# Designing a nanobody against a Litorivicinus lipolyticus transporter

An arginine stands out from a short, otherwise largely hydrophobic strand at this site on the target, a transporter from Litorivicinus lipolyticus (possibly one domain of it).

Target sequence: MLLGLDPRLSPDLLHALASMGHGDSIALVDANYPAAAQATRLICARGFGLIDALQAVQSLLPLESASMPNAERPIHQKIQQCCKISVAPLPDSEFYSAVRGCFAIVATGAPELYGNVVLTKAAIGS

Starting nanobody: QVQLQQSGGGLVQAGGSLRLSCAASGRTSSIKFIGWFRQAPGKEREFVGGIFWKDDATTYADSVRGRFTISRDDAKATVYLQMNSLKPEDTAVYYCATLLGIDMSRIAREYDIWGQGTQVTVSS

Backbone model:
């Protein structure tokens, strides 16, 4: 555990976040998502729900955009309430194409169907 | 800390089969995933497939899905790559590898520990 970091940020997750460039994306996906089959880079965080993972990641990752499935489930309201920026609901084909294009996929233990979000890294500057 | 020793390989006719082995030794409790890569002459190392150490879940590149099968013998700390329906384009040096950082990657440069490589040649 390090001072000033959310304790849910594992060394593996920290390494992935630090390796992302401006405009790279990271997906946080539910337990049913076929992450191992689709990920270029996979980080397992099965001990966390989706909202836990979102809170941890956004505590460190500067965000320029975010998207989620347009399924209007209770988890999607929670994602909007939790995320520091507006989260765009996207059609399934567009959203899951974005997941497959991400720098990394974080496989959570979230039980909610369609409990997925894609976060895109902003530039750090000023 | 972790060492990977490969065996198997050789020359086989198109349509044939081969089984490669990758035996892990040392601090095997640190292994999360064993990946298989291959490198044809003049090309970069290409992800073939791999197996998660904890639950034996597997993943494959599209080019080998349905033809190659990866399995693990926990008692021997050994991973197997069963290659069926081999084609001349499968000719390459095959490597097993493991990484120390994230849980899995399809990117060869992210792997820290490599086996010595095994030549597979598929004749037409």
């Amino acid at each position: 555990m390090l001072l000033g970091l959310d304790p849910r940020l594992s060394p593996d997750l920290l390494h992935a976040l630090a390796s992302m460039g401006h405009g790279d994306s990271i997906a946080l996906v539910d337990a049913n998502y076929p992450a191992a089959a689709q990920a270029t880079r996979l980080i397992c965080a099965r001990g966390f729900g989706l909202i836990d993972a979102l809170q941890a990641v956004q505590s460190l990752l500067p965000l320029e955009s975010a998207s989620m499935p347009n399924a209007e489930r209770p988890i999607h309201q929670k994602i909007q309430q939790c995320c520091k920026i507006s989260v765009a609901p996207l059609p399934d084909s567009e959203f899951y194409s974005a997941v497959r294009g991400c720098f990394a996929i974080v496989a959570t233990g979230a039980p909610e169907l369609y409990g997925n979000v894609v976060l895109t890294k902003a530039a750090i500057g000023s | 800390q972790v060492q990977l020793q490969q065996s198997g390989g050789g020359l086989v006719q198109a349509g044939g089969s081969l089984r490669l082995s990758c035996a892990a030794s040392g601090r095997t409790s640190s292994i999360k995933f064993i990946g298989w890569f291959r490198q044809a002459p003049g090309k970069e190392r290409e992800f073939v497939g791999g197996i998660f150490w904890k639950d034996d879940a597997t993943t494959y590149a599209d080019s080998v899905r349905g033809r190659f099968t990866i399995s693990r013998d926990d008692a021997k700390a050994t991973v197997y790559l069963q290659m069926n329906s081999l084609k001349p384009e499968d000719t390459a040096v095959y490597y097993c590898a493991t990484l120390l950082g994230i849980d899995m990657s399809r990117i060869a440069r992210e792997y820290d520990i490599w086996g010595q490589g095994t030549q597979v040649t598929v004749s037409s």

Numbering runs sequentially along each chain and follows no antibody scheme. All structures and binding outcomes are computed, with no experiment behind them.

At the start, the nanobody's CDR3 loop forms backbone hydrogen bonds with target Thr40 and Leu42. Binder Glu110 makes a salt bridge with the arginine, Arg41, and binder Lys32 makes another with target Asp12. Every change is made to the baseline, the best nanobody so far.

## Trial 1: Positions 101, 105 and 106

Gly101 to Ser, Ser105 to Asp and Arg106 to Lys are together predicted to diminish binding. No reliable pose emerges. Lysine may not reproduce arginine's hydrogen bonds to the backbone of target Ala37 and Ala39, though any of the changes could be responsible.

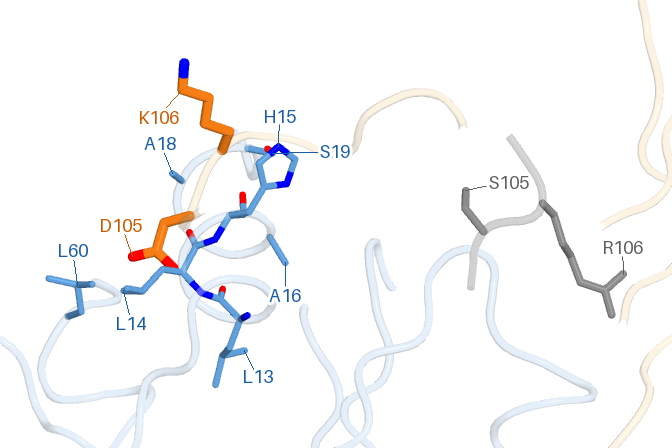
Arg106 to Lys and Ser105 to Asp on the baseline pose, with old side chains gray, new ones orange and target residues, including His15, Ala16 and Ser19, blue. The close-ups each come from a single predicted structure, whose polar contacts are dashed; the description keeps to bonds found in a majority of the models.

## Trial 2: Position 101

Gly101 to Phe alone is predicted to diminish binding. Glycine only grazes target Asp12, and the variant cannot be placed with confidence. A large, wholly nonpolar ring may sit poorly beside that carboxylate.

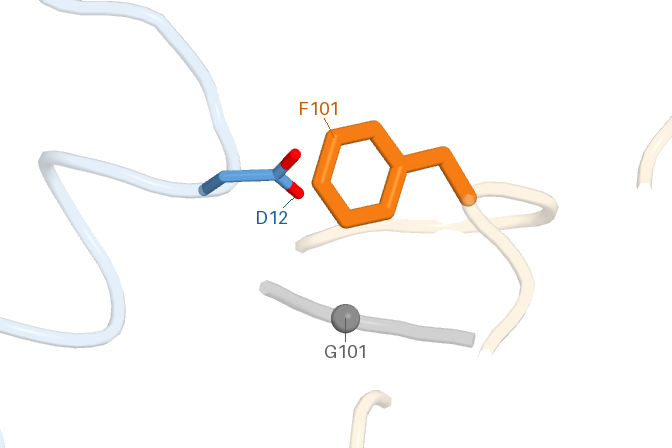
Gly101 to Phe, overlaid on the baseline pose beside target Asp12.

## Trial 3: Positions 101, 103 and 106

Combining Gly101 to Lys, Asp103 to Trp and Arg106 to Phe is predicted to diminish binding. The pose becomes uncertain. Binder Asp103 and Arg106 both hydrogen-bond to the target backbone, and bulky aromatics plausibly disrupt that network.

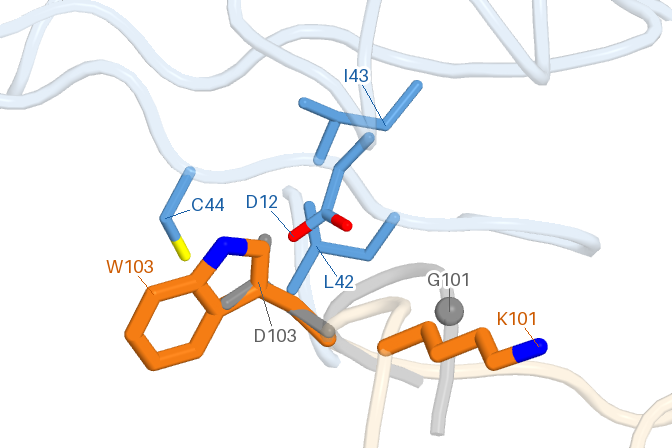
Asp103 to Trp and Gly101 to Lys on the baseline pose, with target Asp12, Leu42, Ile43 and Cys44.

## Trial 4: Positions 54, 59 and 102

Lys54 to Ser, Thr59 to Tyr and Ile102 to Phe are predicted to boost binding greatly, and all enter the baseline.

Phe102 keeps isoleucine's contacts with target Arg41 and Ile43, leaves Asp12, and reaches target His15, Ala16 and Phe103. In CDR2, Tyr59 trades a hydrogen bond to the backbone of target Ala36 for packing against Ala36 and Ala37. Binder Ser105 and Arg106 gain hydrogen bonds to the target backbone, while position 54 has no lasting contact either way. Broader aromatic packing is a likely cause, though no change is isolated.

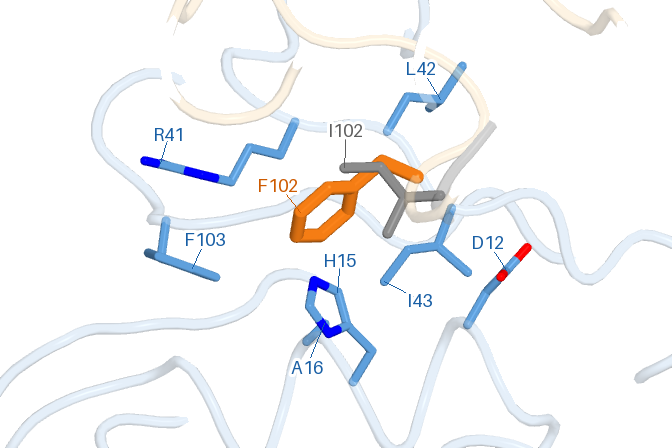
Ile102 to Phe among target His15, Ala16, Arg41, Ile43 and Phe103.

## Trial 5: Position 104

Met104 to Asp is predicted to diminish binding sharply. Methionine rests against target Ala36 and Leu42, whereas the variant finds no dependable pose. Burying a charge on that nonpolar patch is probably costly.

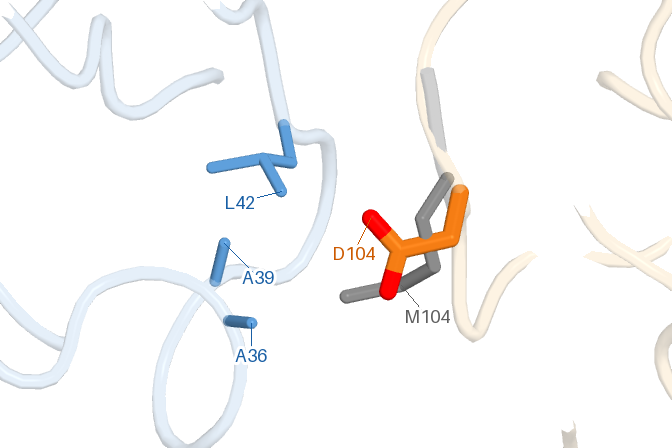
Met104 to Asp on the baseline pose, with target Ala36, Ala39 and Leu42.

## Trial 6: Positions 59, 104, 107 and 109

With Tyr59 to Thr, Met104 to Phe, Ile107 to Leu and Arg109 to Glu, predicted binding diminishes greatly. The complex is not reliably modelled. Losing tyrosine's packing or crowding target Leu42 with a rigid ring could each contribute.

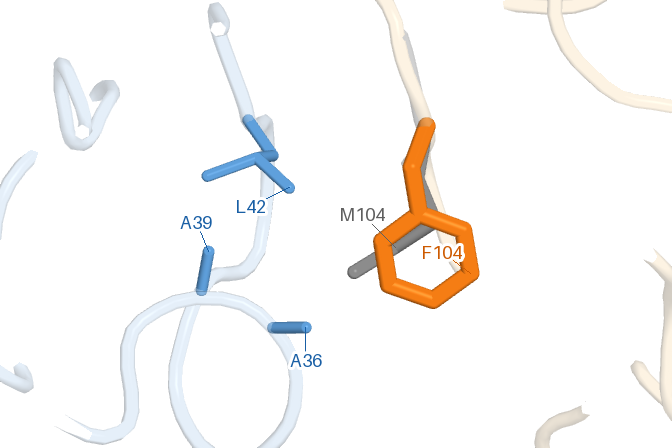
Met104 to Phe near target Ala36, Ala39 and Leu42.

## Trial 7: Positions 52, 102, 103 and 110

Phe52 to Tyr, Phe102 to Trp, Asp103 to Glu and Glu110 to Leu are predicted to diminish binding severely. No convincing pose remains. Leucine cannot form the salt bridge to target Arg41, but the other, enlarged side chains may also fit badly.

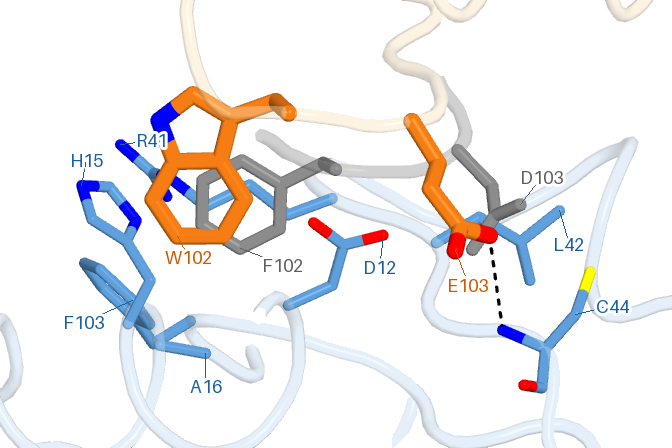
Phe102 to Trp and Asp103 to Glu, with target Asp12, His15, Arg41 and Cys44.

## Trial 8: Position 110

By itself, Glu110 to Ile is predicted to diminish binding greatly. Glutamate both lies against target Arg41 and pairs with its charge. Isoleucine leaves the pose unresolved, suggesting that hydrophobic bulk cannot replace the salt bridge.

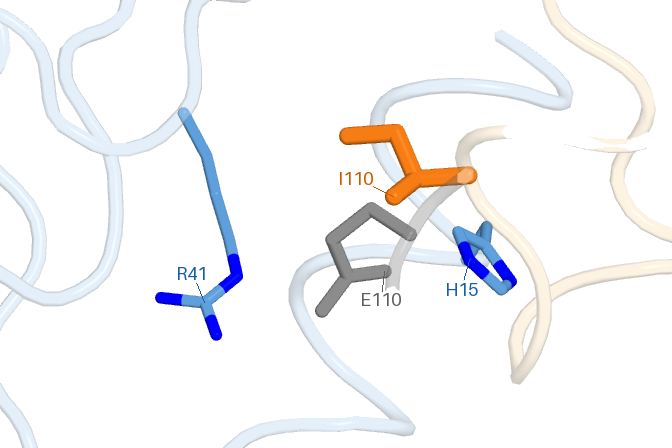
Glu110 to Ile, overlaid on the baseline pose with target His15 and Arg41.

## Trial 9: Positions 32, 59, 102 and 107

Together, Lys32 to Tyr, Tyr59 to Gly, Phe102 to Tyr and Ile107 to Glu are predicted to diminish binding steeply. The nanobody has no trustworthy placement. The changes remove the salt bridge to target Asp12 and the ring covering target Ala36 and Ala37, and either loss may matter.

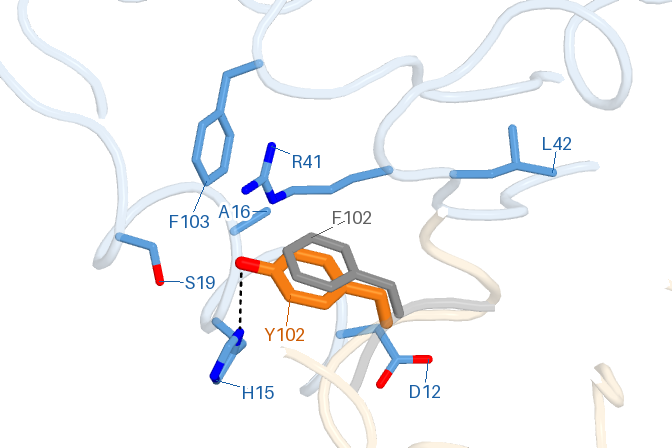
Phe102 to Tyr near target His15, Ala16, Arg41 and Phe103.

## Trial 10: Position 110

Glu110 to Asp is predicted to boost binding and joins the baseline. Aspartate retains the packing and salt bridge with target Arg41, while binder Ser105 loses its hydrogen bond to target Thr40. The shorter acid may hold the charge pair more rigidly, but the contacts do not explain the gain.

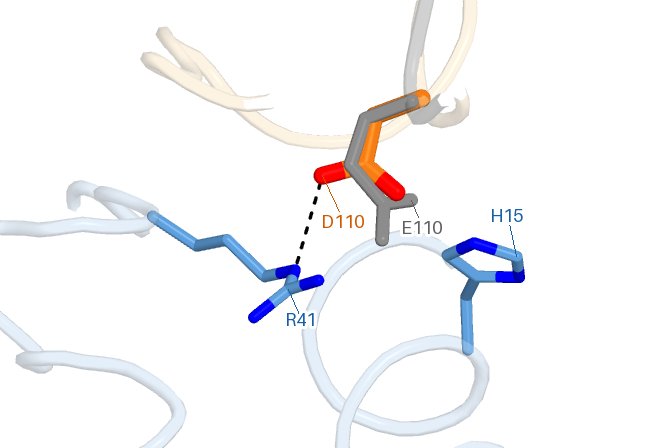
Glu110 to Asp beside target His15 and Arg41.

## Trial 11: Positions 56, 99, 101 and 104

Asp56 to Gly, Leu99 to Pro, Gly101 to His and Met104 to Leu are predicted to boost binding, and all four are carried forward.

His101 settles against target His15, a contact glycine lacks. Leu104 keeps the packing and backbone hydrogen bond with target Leu42 but no longer reaches Ala36. Binder Asp103 gains contact with target Leu42, while Phe102 loses target Ala16 and Phe103. Positions 56 and 99 make no persistent contact, though they could alter loop shape. The credit belongs to the group.

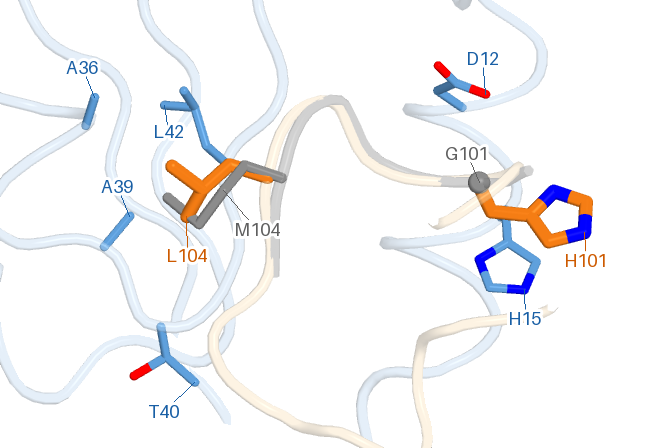
Met104 to Leu and Gly101 to His, with target Asp12, His15, Ala36 and Leu42.

## Trial 12: Position 110

Changing Asp110 to Ser is predicted to diminish binding drastically. Neutral serine cannot form the salt bridge with target Arg41, and no credible pose is found. This again points to a need for negative charge.

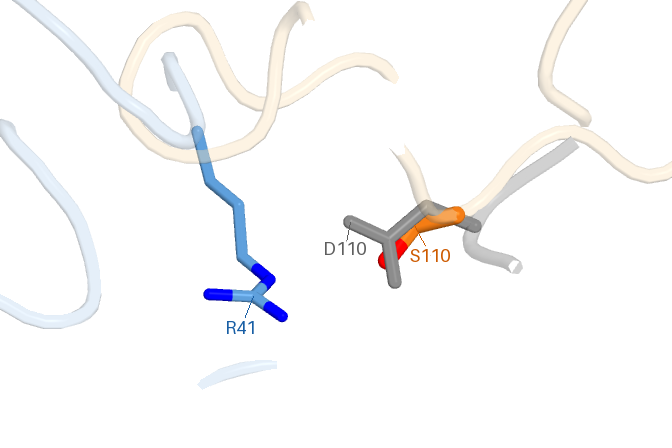
Asp110 to Ser on the baseline pose, beside target Arg41.

## Trial 13: Positions 59, 104, 105 and 110

Tyr59 to Phe, Leu104 to Ile, Ser105 to Ala and Asp110 to Glu are predicted to diminish binding. The main contacts survive, and Ile104 and Phe102 add target Ala36 and Ala16 respectively. Undoing trial 10 may account for some of the loss.

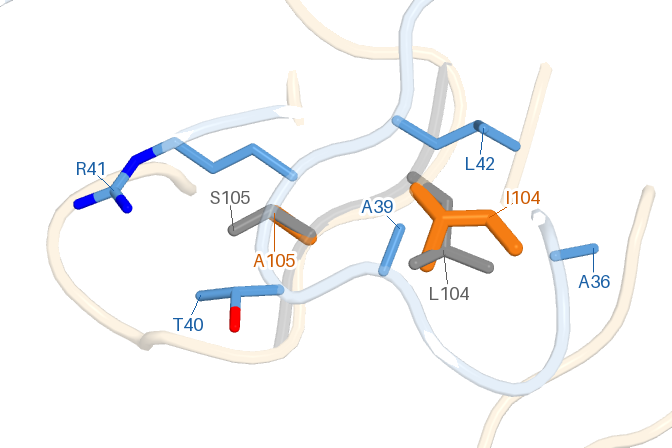
Leu104 to Ile and Ser105 to Ala, with target Ala36, Thr40, Arg41 and Leu42.

## Trial 14: Position 107

Ile107 to Val leaves predicted binding essentially unchanged, and the baseline keeps isoleucine. Isoleucine presses against target Thr40, whereas valine only brushes Thr40 and Arg41, so close packing here seems to add little.

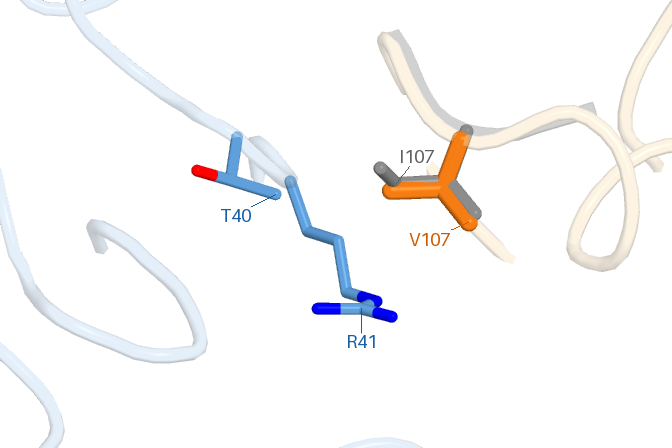
Ile107 to Val next to target Thr40 and Arg41.

## Trial 15: Positions 32, 104, 107 and 110

As a set, Lys32 to Arg, Leu104 to Ile, Ile107 to Val and Asp110 to Glu are predicted to diminish binding greatly. Both salt bridges persist, and target Ala36 loses contact with binder Phe52 while gaining Ile104. These modest shifts do not explain so large a drop.

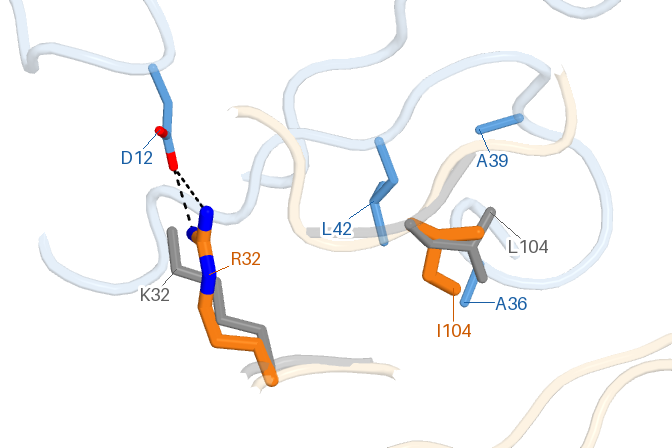
Leu104 to Ile and Lys32 to Arg, with target Asp12, Ala36, Ala39 and Leu42.

## Trial 16: Position 102

Phe102 to Tyr is predicted to keep binding about level, so phenylalanine stays. Both rings contact target His15, Arg41 and Ile43. The hydroxyl appears tolerated, suggesting that the other changes drive the loss in trial 9, although the baseline differs.

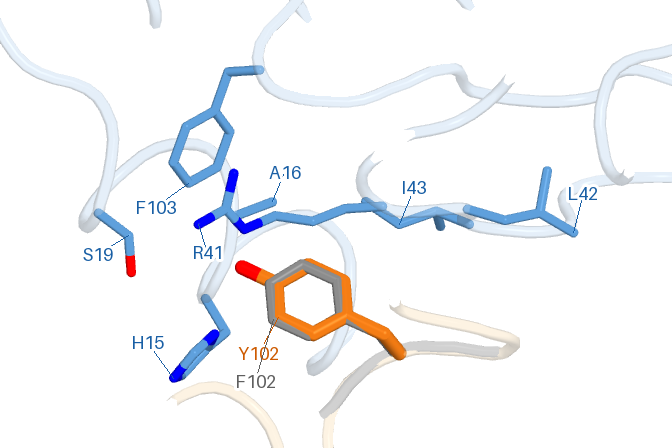
Phe102 to Tyr among target His15, Arg41, Ile43 and Phe103.

## Trial 17: Positions 59, 103 and 107

Tyr59 to Arg, Asp103 to Thr and Ile107 to Thr are predicted to diminish binding heavily. Thr103 keeps the hydrogen bonds and removes a like charge near target Asp12, but loses target Ile43. Arg59 loses target Ala37, and Thr107 scarcely reaches target Thr40. Thinner packing may outweigh any electrostatic relief.

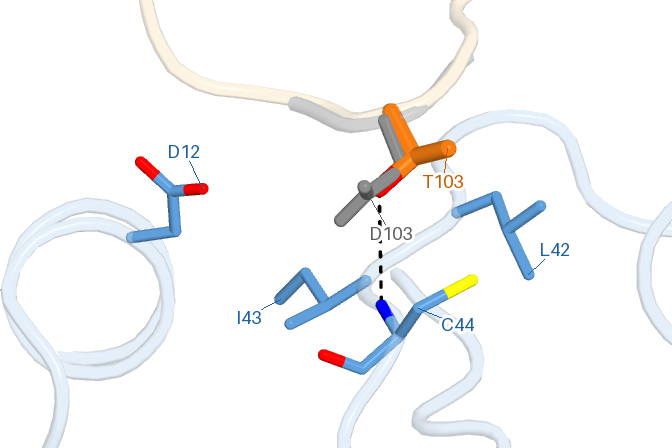
Asp103 to Thr with target Asp12, Leu42, Ile43 and Cys44.

## Trial 18: Positions 102, 104 and 106

After Phe102 to Ile, Leu104 to Phe and Arg106 to Gly, predicted binding diminishes sharply. The pose is indeterminate. Possible causes include losing the ring against target His15, crowding target Leu42 and removing arginine's side-chain hydrogen bonds.

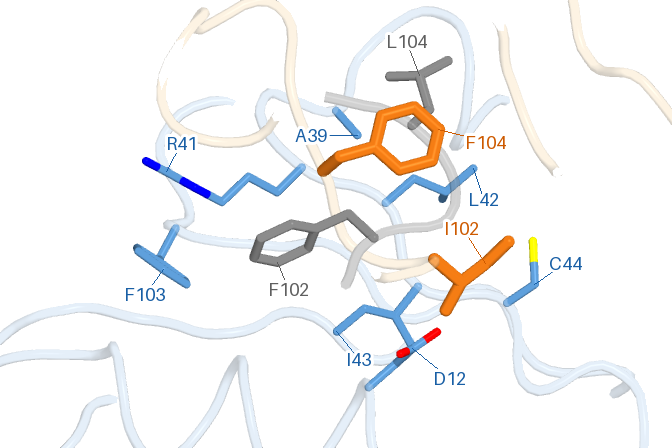
Phe102 to Ile and Leu104 to Phe on the baseline pose, with target Arg41, Leu42 and Ile43.

## The best design

The design from trial 11 is the best overall, with a confidently modelled interface and far better predicted binding than the start.

Final sequence: QVQLQQSGGGLVQAGGSLRLSCAASGRTSSIKFIGWFRQAPGKEREFVGGIFWSDGATYYADSVRGRFTISRDDAKATVYLQMNSLKPEDTAVYYCATPLHFDLSRIARDYDIWGQGTQVTVSS

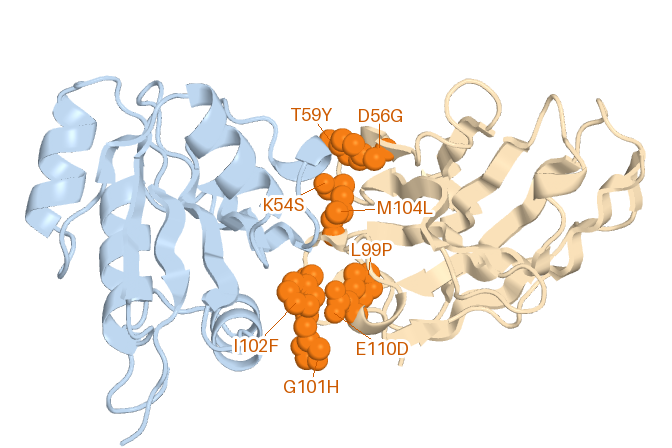
The final complex, with the target pale blue, the binder pale orange and side chains that differ from the start as orange spheres.

## What this target wants

The predictions favor a CDR3 that hydrogen-bonds along the target backbone through binder positions 103, 104 and 106. The clearest requirements are an acid at 110 facing target Arg41, preferably aspartate, and a nonpolar side chain such as leucine or methionine at 104 against target Leu42.

Grouped changes also support a ring at 102 against target His15, Arg41 and Ile43, where phenylalanine and tyrosine fare alike. They likewise support Tyr59 over target Ala36 and Ala37, and His101 beside target His15. Binder Lys32, Asp103 and Arg106 seem worth keeping, though none is tested alone, and position 107 accepts isoleucine or valine.

The predictions disfavor a neutral residue at 110, aspartate at 104 and phenylalanine at 101, and less certainly phenylalanine at 104. They also caution against stacking conservative changes, which can diminish modelled binding even when most contacts survive.